Variants of a nanobody against a bacterial phosphatase

The target is a bacterial 2,3-diketo-5-methylthio-1-phosphopentane phosphatase.

Target sequence: MNRNKQRKALVSDFDGTISKIDFFYFVIAKLLTESDIQPWLDYQEGKITHIEALTRIFKKIRLDKEDFHKLVLELPIEECFIDTVKYCNENNIDFYIVSAGADYYIKVILEHLKVQNLVKLISNKSCYSKEEGLQIIEPDKTSPFYSIEYGISKKLVVESVRKDSDFTVFAGDGRPDIEAARLADKVFAKDLLLDLCKEANIKAKELTSYGEILEYLKDE

Starting nanobody, numbered sequentially along the chain: EVQLVESGGGVVQPGGSLRLSCAASQFRISLWDLYWYRQAAGIERELIASITQDGITEYVDSVKGRFTISRDNSENTMYLQMNSLRAEDTGLYYCTAIFVYGDAPPSRGSLEYWGQGTLVTVSS

In silico complex, binder last:
Amino acid sequence: MNRNKQRKALVSDFDGTISKIDFFYFVIAKLLTESDIQPWLDYQEGKITHIEALTRIFKKIRLDKEDFHKLVLELPIEECFIDTVKYCNENNIDFYIVSAGADYYIKVILEHLKVQNLVKLISNKSCYSKEEGLQIIEPDKTSPFYSIEYGISKKLVVESVRKDSDFTVFAGDGRPDIEAARLADKVFAKDLLLDLCKEANIKAKELTSYGEILEYLKDE
Amino acid sequence: EVQLVESGGGVVQPGGSLRLSCAASQFRISLWDLYWYRQAAGIERELIASITQDGITEYVDSVKGRFTISRDNSENTMYLQMNSLRAEDTGLYYCTAIFVYGDAPPSRGSLEYWGQGTLVTVSS
Repeated sequence: MNRNKQRKALVSDFDGTISKIDFFYFVIAKLLTESDIQPWLDYQEGKITHIEALTRIFKKIRLDKEDFHKLVLELPIEECFIDTVKYCNENNIDFYIVSAGADYYIKVILEHLKVQNLVKLISNKSCYSKEEGLQIIEPDKTSPFYSIEYGISKKLVVESVRKDSDFTVFAGDGRPDIEAARLADKVFAKDLLLDLCKEANIKAKELTSYGEILEYLKDE
Repeated sequence: EVQLVESGGGVVQPGGSLRLSCAASQFRISLWDLYWYRQAAGIERELIASITQDGITEYVDSVKGRFTISRDNSENTMYLQMNSLRAEDTGLYYCTAIFVYGDAPPSRGSLEYWGQGTLVTVSS
């Protein structure tokens, strides 16, 4: 076979892509009432940024840490995620998770799944306490990946990953992912991102399950 | 674990009444649409009543005027008041909660939880 070994990277959104539902919506659905959701409505109306909406909603959580970790671990995760991480590690494919959410809950999940040392996580820094909820730490404005809207620019992360990789696969589900998708060599898209890719004439494969990424990587 | 637990089922004579309850644990029902389904022997499960998060109710024709769905968000419980019961109301009654999320169709998703059911028997 004349294909040489390329340095490949997978850059994947977490919420709605690795997880079956965004953690933000999961918190709203499980813990909050109508009186709590005004920041979400304000975001949908364009009145506040995405990161400000998350900040206000996440600070309403008042579970003790043990119960919060239990809630986090109830978040449904795609069945083939672990297998994909292991495959990438065994085949010298860098696996990046890029998230406009908060790193705390992602780290809890990755540690529980025992893959935290096999992926590179780029997300908003956060901490948790019962008294203050899930607090997003103010993003570093000097960061090469800074975004005023999301804290983290997925576009800038993909640009950086492409400097060290010959071939980049991107997977995502929402509007923040469109410019990252434009830069990647292979795109898996679901939900709003799939529609946006079609409108923007960006070639994307529909992501119906995470196992399709694994099968693609195995065929290469 | 998330649970919906139905109660209030039992044996009742035709013309009688029962009040079913559906208590939720591990989530708050406030933002959820709630449903009652009924399954008679040998028949597929059918939707019989619904109540949206903002209180809009709907019923199938066979129960209109006899059944009333309601919700009490502060008690995290939904109810079905069943009056003028008939033999054909016999069946297993399930409660369901659905939360719909996402920015735009067709890409909307949902969470959906089901109870295990409570048996209602209407017999003379």

Everything said here about binding is inferred from computed structures, and nothing has been measured.

1. We begin with Phe27Val + Ser107Asp, made on the starting nanobody, our first template. In the binder's CDR1, Phe27 rests against target Lys30. In CDR3, Ser107 touches target Asp191 and hydrogen-bonds to the backbone of that residue and Leu192. The modelled interaction gets weaker, and we keep the template. The variant has no reliable pose from which to read contacts. Repulsion between the new aspartate and target Asp191 is plausible, but so is a cost from losing the aromatic ring.

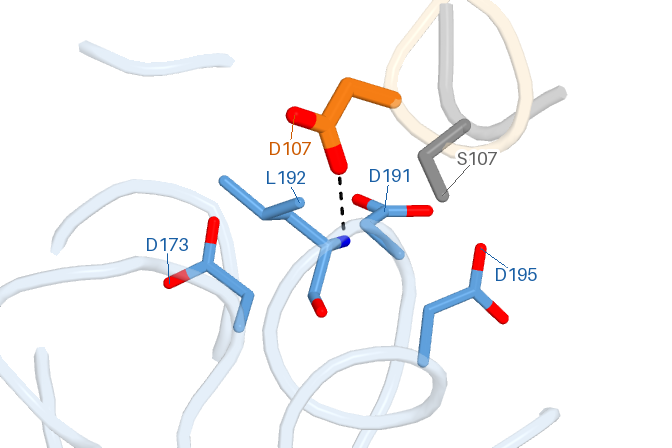
Ser107Asp is shown near target Asp173, Asp191 and Leu192, with the old side chain gray, the new one orange and target residues blue. Throughout, dashed lines are the polar contacts of just the one model drawn; the discussion ignores those that don't recur across predictions.

2. Next comes Ser30Thr + Leu111Asp. The binder's Ser30 lies against target Thr33, and its Leu111 against target Ile21 and Phe26. This pair is predicted to impair binding severely and is set aside. No dependable complex emerges. Putting a charge against two hydrophobic side chains could be costly, although this variant cannot separate the two mutations.

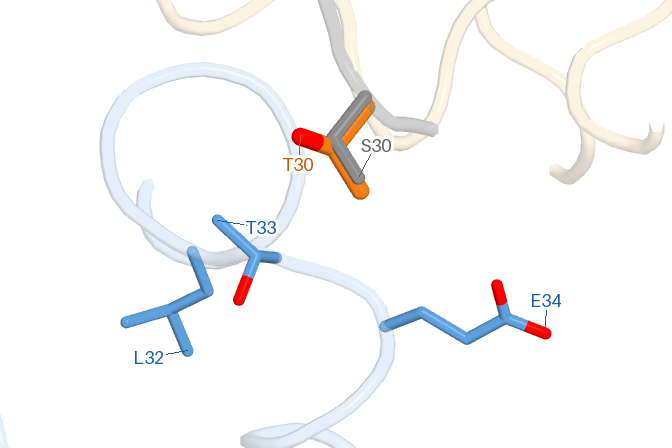
Ser30Thr is overlaid on the template's pose beside target Leu32, Thr33 and Glu34.

3. Ser107Thr + Leu111Phe changes two CDR3 residues: the serine that bonds to the target backbone at Asp191 and Leu192, and the leucine that meets target Ile21 and Phe26. The modelled interaction gets much weaker, so the template stays. The binder's placement is uncertain. Both mutations preserve the general chemistry while adding bulk, so crowding at either site is a possible cause.

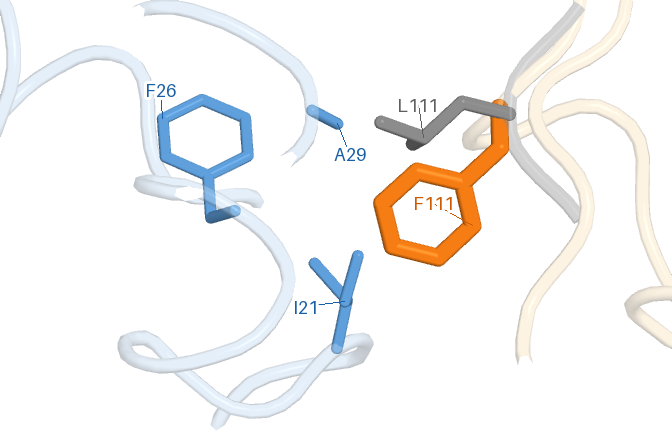
Leu111Phe is superimposed on the template's pose, with target Ile21, Phe26 and Ala29.

4. Now take Ser30Thr alone, at the CDR1 contact with target Thr33. It is predicted to destabilize the complex greatly, and we leave it behind. One added methyl group is enough to cost the model a trustworthy pose, perhaps because a branched side chain fits poorly here or shifts the loop. This mutation could account for variant 2, which leaves the effect of Leu111Asp unknown.

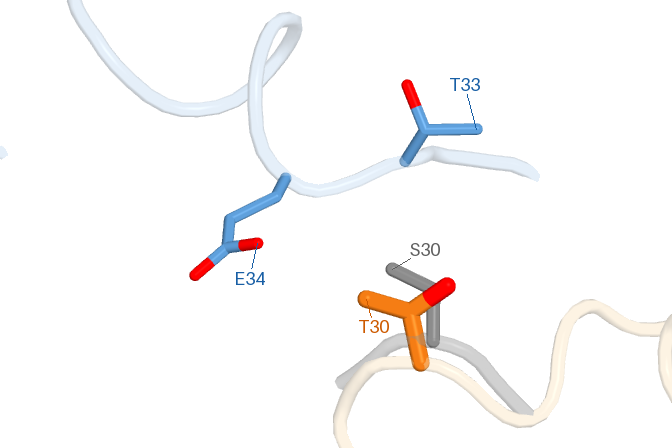
Ser30Thr appears beside target Thr33 and Glu34.

5. Phe99Ile + Tyr101Phe alters two aromatic residues in CDR3. Phe99 sits against target Ile28 and Ala29, while Tyr101 contacts target Ile21 and Tyr25 and hydrogen-bonds to the backbone of target Lys20. Together the mutations are predicted to diminish binding sharply, and neither is kept. With no clear placement to inspect, we can only suspect the loss of the ring at 99, the hydroxyl at 101, or both.

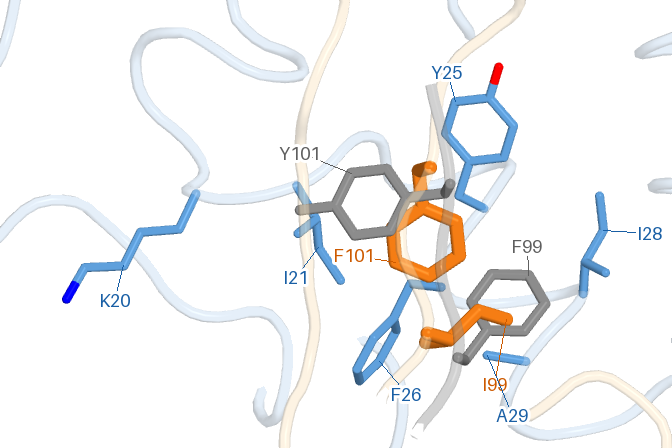
Phe99Ile + Tyr101Phe is drawn with target Lys20, Ile21, Tyr25, Ile28 and Ala29.

6. Consider Arg28Asn in CDR1. The arginine leans on target Leu31 and shares a backbone-to-backbone hydrogen bond with target Lys30. The mutation is predicted to improve binding, and this variant becomes the template. Asn28 keeps the backbone bond and gives up the contact with target Leu31, so the contacts alone do not explain the gain. Removing a positive charge near target Lys30 may help.

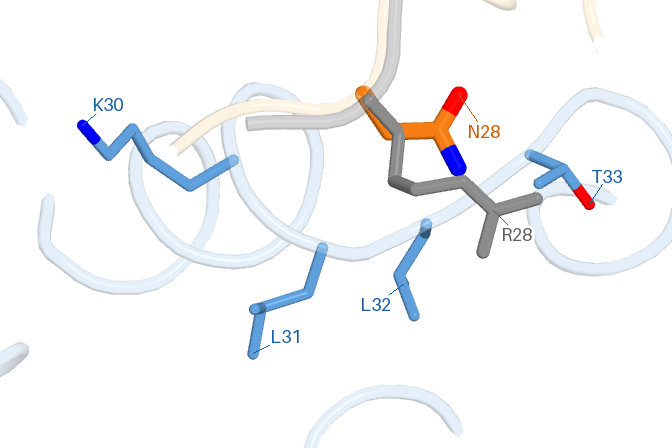
Arg28Asn is shown alongside target Lys30, Leu31, Leu32 and Thr33.

7. With Asn28 in place, we turn to Gln26Tyr + Asp103Val. The backbone of binder Gln26 hydrogen-bonds to target Lys30, and Asp103 in CDR3 hydrogen-bonds to target Tyr25. The modelled interaction gets far weaker, and the template is unchanged. The new contacts are unresolved. Valine's side chain cannot make the aspartate's hydrogen bond, which may matter, though the tyrosine could also contribute.

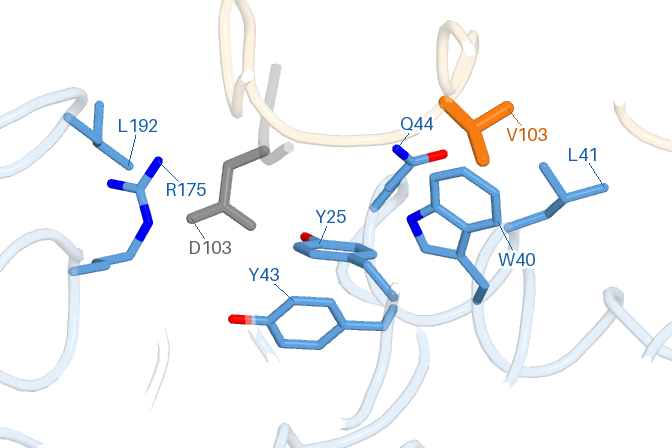
Asp103Val is laid onto the template's pose near target Tyr25, Trp40, Tyr43 and Gln44.

8. Ser30Asn + Leu31Phe changes neighbors in CDR1. Ser30 touches target Thr33, and the binder's Leu31 nestles among target Ile28, Thr33, Glu34 and Ile37. We drop this pair, since it is predicted to impair binding heavily. The model cannot place the variant reliably. A phenyl ring may be too large for the leucine's niche, and position 30 has already proved sensitive to a larger residue.

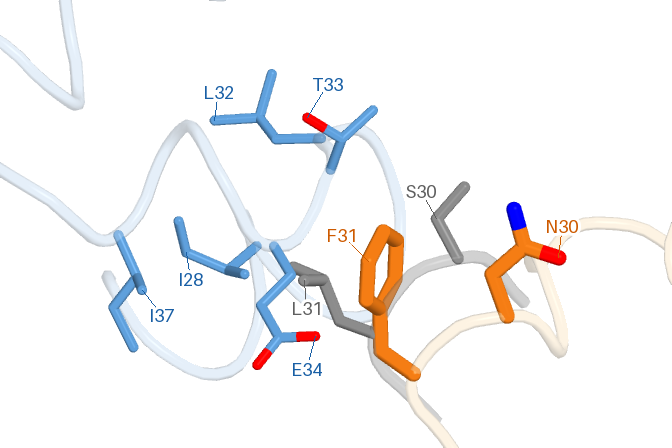
Ser30Asn + Leu31Phe is pictured with target Ile28, Leu32, Thr33, Glu34 and Ile37.

9. Back in CDR3, we have Gly102Arg + Asp103Gly. Gly102 only grazes target Tyr25 and Gln44, while Asp103 hydrogen-bonds to that same tyrosine. The combination is predicted to destabilize the complex severely and is not carried forward. No convincing pose results. Moving the glycine along by one residue could reshape the loop, and the aspartate's hydrogen-bonding group is gone as well.

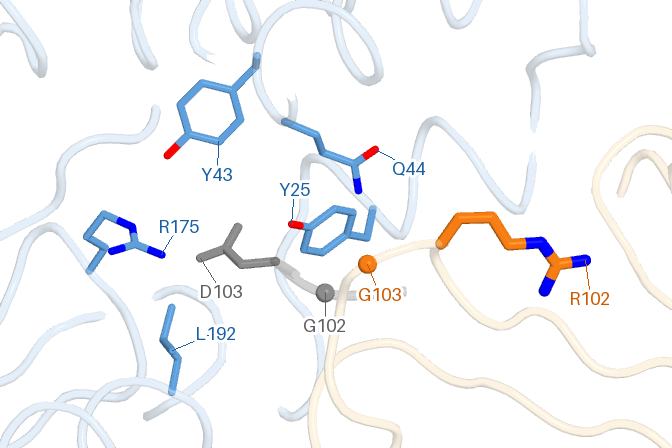
Gly102Arg + Asp103Gly is overlaid on the template's pose with target Tyr25, Tyr43 and Gln44.

10. Gln26Tyr + Gly102Leu replaces the glutamine whose backbone bonds to target Lys30 and the glycine that brushes target Tyr25 and Gln44. Here the modelled interaction gets much weaker, and the template stands. The binding geometry is uncertain. Leucine might crowd the CDR3 loop, but Gln26Tyr also appears in variant 7, so we cannot assign the loss to either mutation.

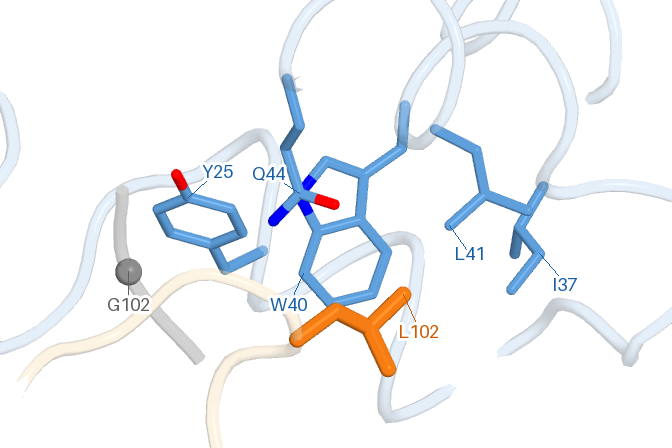
Gly102Leu is placed on the template's pose near target Tyr25, Trp40 and Gln44.

11. In Ser30Asn + Gly102Ala, the serine next to target Thr33 becomes an amide-bearing residue, and the glycine near target Tyr25 and Gln44 gains a methyl group. These mutations are predicted to diminish binding greatly, and both are discarded. There is no firm pose to examine. Even alanine can disfavor a backbone shape open to glycine, yet Asn30 alone might be responsible.

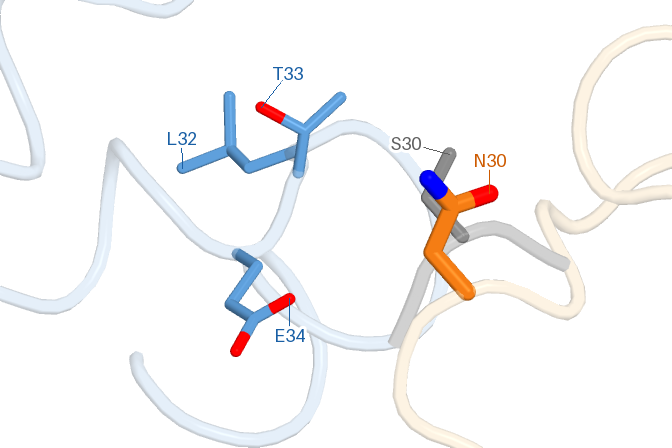
Ser30Asn is shown with target Leu32, Thr33 and Glu34.

12. Ser30Asn + Gly102Leu revisits those binder positions, one against target Thr33 and the other just reaching target Tyr25 and Gln44. Relative to the template, which we retain, the modelled interaction gets far weaker. The placement is again unreliable. Every replacement of Ser30 or Gly102 so far accompanies a large loss, which suggests that small residues suit both, though only position 30 has been changed alone.

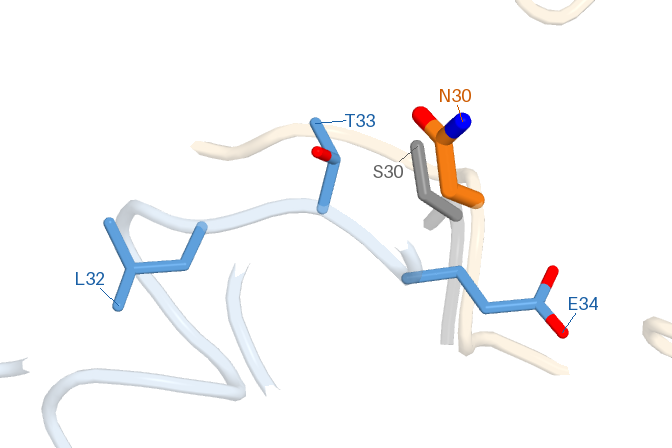
Target Leu32, Thr33 and Glu34 are drawn around Ser30Asn.

13. Tyr101Met is a single mutation in CDR3, where the template's tyrosine lies against target Ile21 and Tyr25. Methionine is predicted to impair binding severely, so the tyrosine stays. Its new contacts cannot be read with confidence. Hydrophobic character alone seems insufficient here, and a flexible chain may be a poor substitute for a flat, rigid ring with a polar tip.

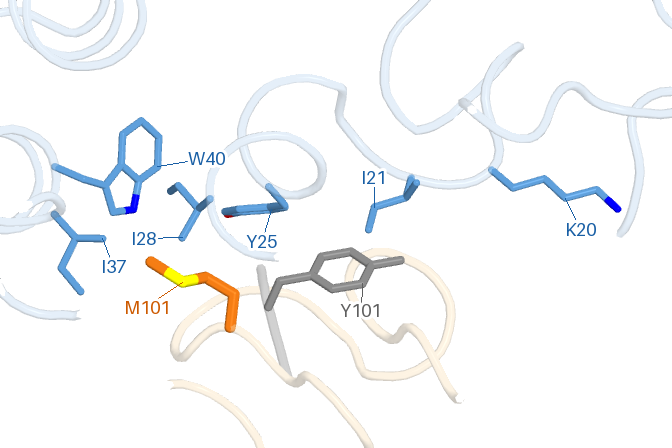
Tyr101Met appears with target Lys20, Ile21, Tyr25 and Trp40.

14. Asp103Trp puts a large aromatic group in place of the binder's carboxylate that hydrogen-bonds to target Tyr25. It is predicted to destabilize the complex greatly, and we keep the aspartate. The model offers no dependable arrangement. Taken with the valine in variant 7, this suggests that the position favors a small polar acceptor over a hydrophobic side chain.

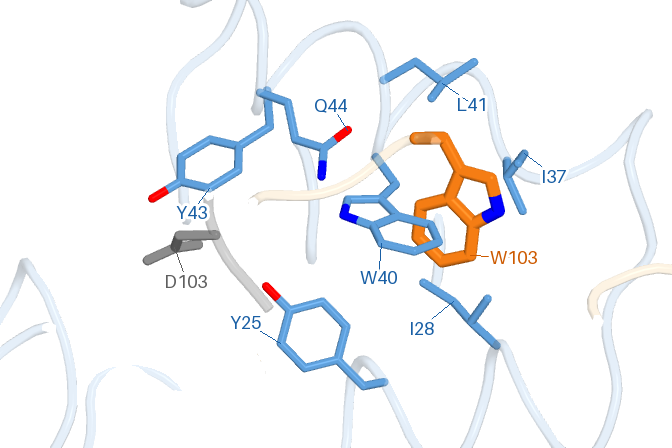
Asp103Trp is superimposed on the template's pose among target Tyr25, Trp40, Tyr43 and Gln44.

15. Val100Tyr + Gly109Arg changes two CDR3 residues that make no consistent contact with the target. The pair is predicted to boost binding, and both mutations join Asn28 in the template. Arg109 forms salt bridges with target Asp22 and Asp191 and rests against the latter, although it also approaches the like charge of target Lys190. Tyr100 just brushes target Trp40, and the backbone of binder Gly102 gains a hydrogen bond to target Gln44. Charge pairing with the acidic loops is a likely contributor, but neither mutation is tested alone.

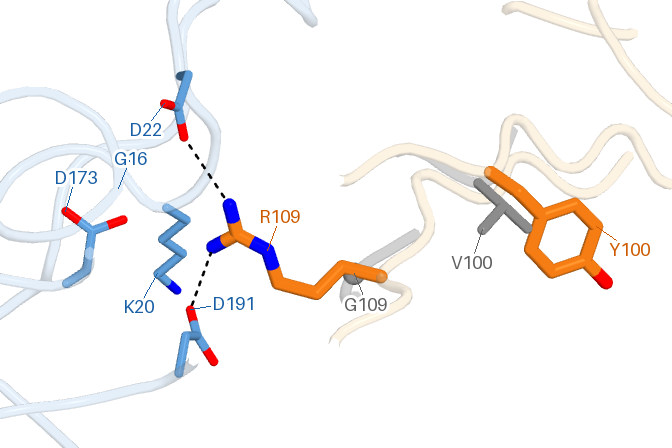
Val100Tyr + Gly109Arg is shown with target Lys20, Asp22, Asp173 and Asp191.

16. Phe27Trp + Pro106Lys enlarges the CDR1 ring that rests on target Lys30 and replaces a CDR3 proline with no lasting target contact. The modelled interaction gets stronger, and both mutations are kept. Trp27 still lies against target Lys30, while Lys106 finds no steady partner. Binder Gln26 loses its backbone bond to that target lysine, but framework Gln3 gains a hydrogen bond to it, and binder Tyr101 now reaches target Trp40. The broader ring may cover Lys30 better, or removing proline may let CDR3 settle differently; we cannot separate the two.

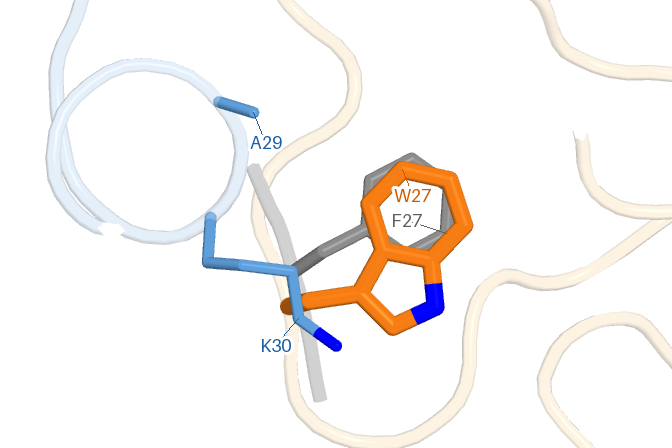
Phe27Trp is drawn beside target Ala29 and Lys30.

The best design of the series carries Phe27Trp + Arg28Asn + Val100Tyr + Pro106Lys + Gly109Arg. Its modelled interaction is far stronger than that of the starting nanobody, and its interface is predicted with confidence.

Its sequence is: EVQLVESGGGVVQPGGSLRLSCAASQWNISLWDLYWYRQAAGIERELIASITQDGITEYVDSVKGRFTISRDNSENTMYLQMNSLRAEDTGLYYCTAIFYYGDAPKSRRSLEYWGQGTLVTVSS

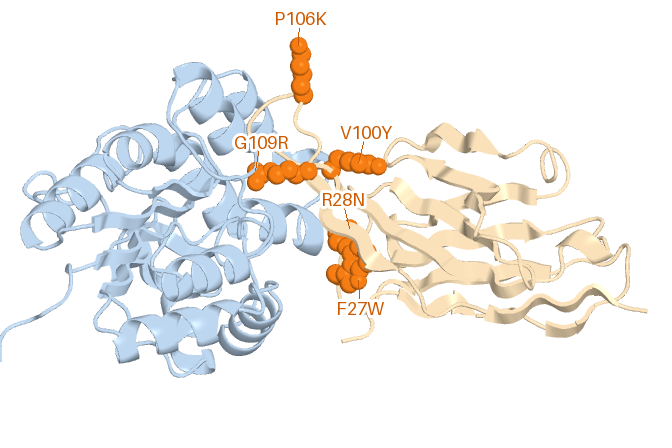
The whole final complex shows the target in pale blue and the binder in pale orange, with side chains that differ from the start as orange spheres.

So what does this target want from a binder? In CDR1, the predictions favor an aromatic residue at 27 against target Lys30, and a backbone hydrogen bond from 28, where asparagine does better than arginine. In the best design, the small Ser30 bonds to the backbone of target Leu32, and the binder's Trp32 to that of target Ala29. The binder's Leu31 fills the niche that includes target Ile28 and Ile37.

In CDR3, the favored design sets the rings of Phe99 and Tyr101 against the surface around target Tyr25 and Trp40, and Leu111 against target Ile21 and Phe26. The backbone of binder Gly102 bonds to target Tyr25, Trp40 and Gln44, and binder Asp103 supplies a polar partner for Tyr25. A positive Arg109 meets the target's acidic cluster of Asp22, Asp173 and Asp191.

The predictions argue most directly against threonine at binder position 30, methionine at 101 and tryptophan at 103, each very costly on its own. On the less certain evidence of paired mutations, they also discourage adding a side chain at 102, placing an acid at 107, or replacing the binder's Leu31, Phe99 or Leu111.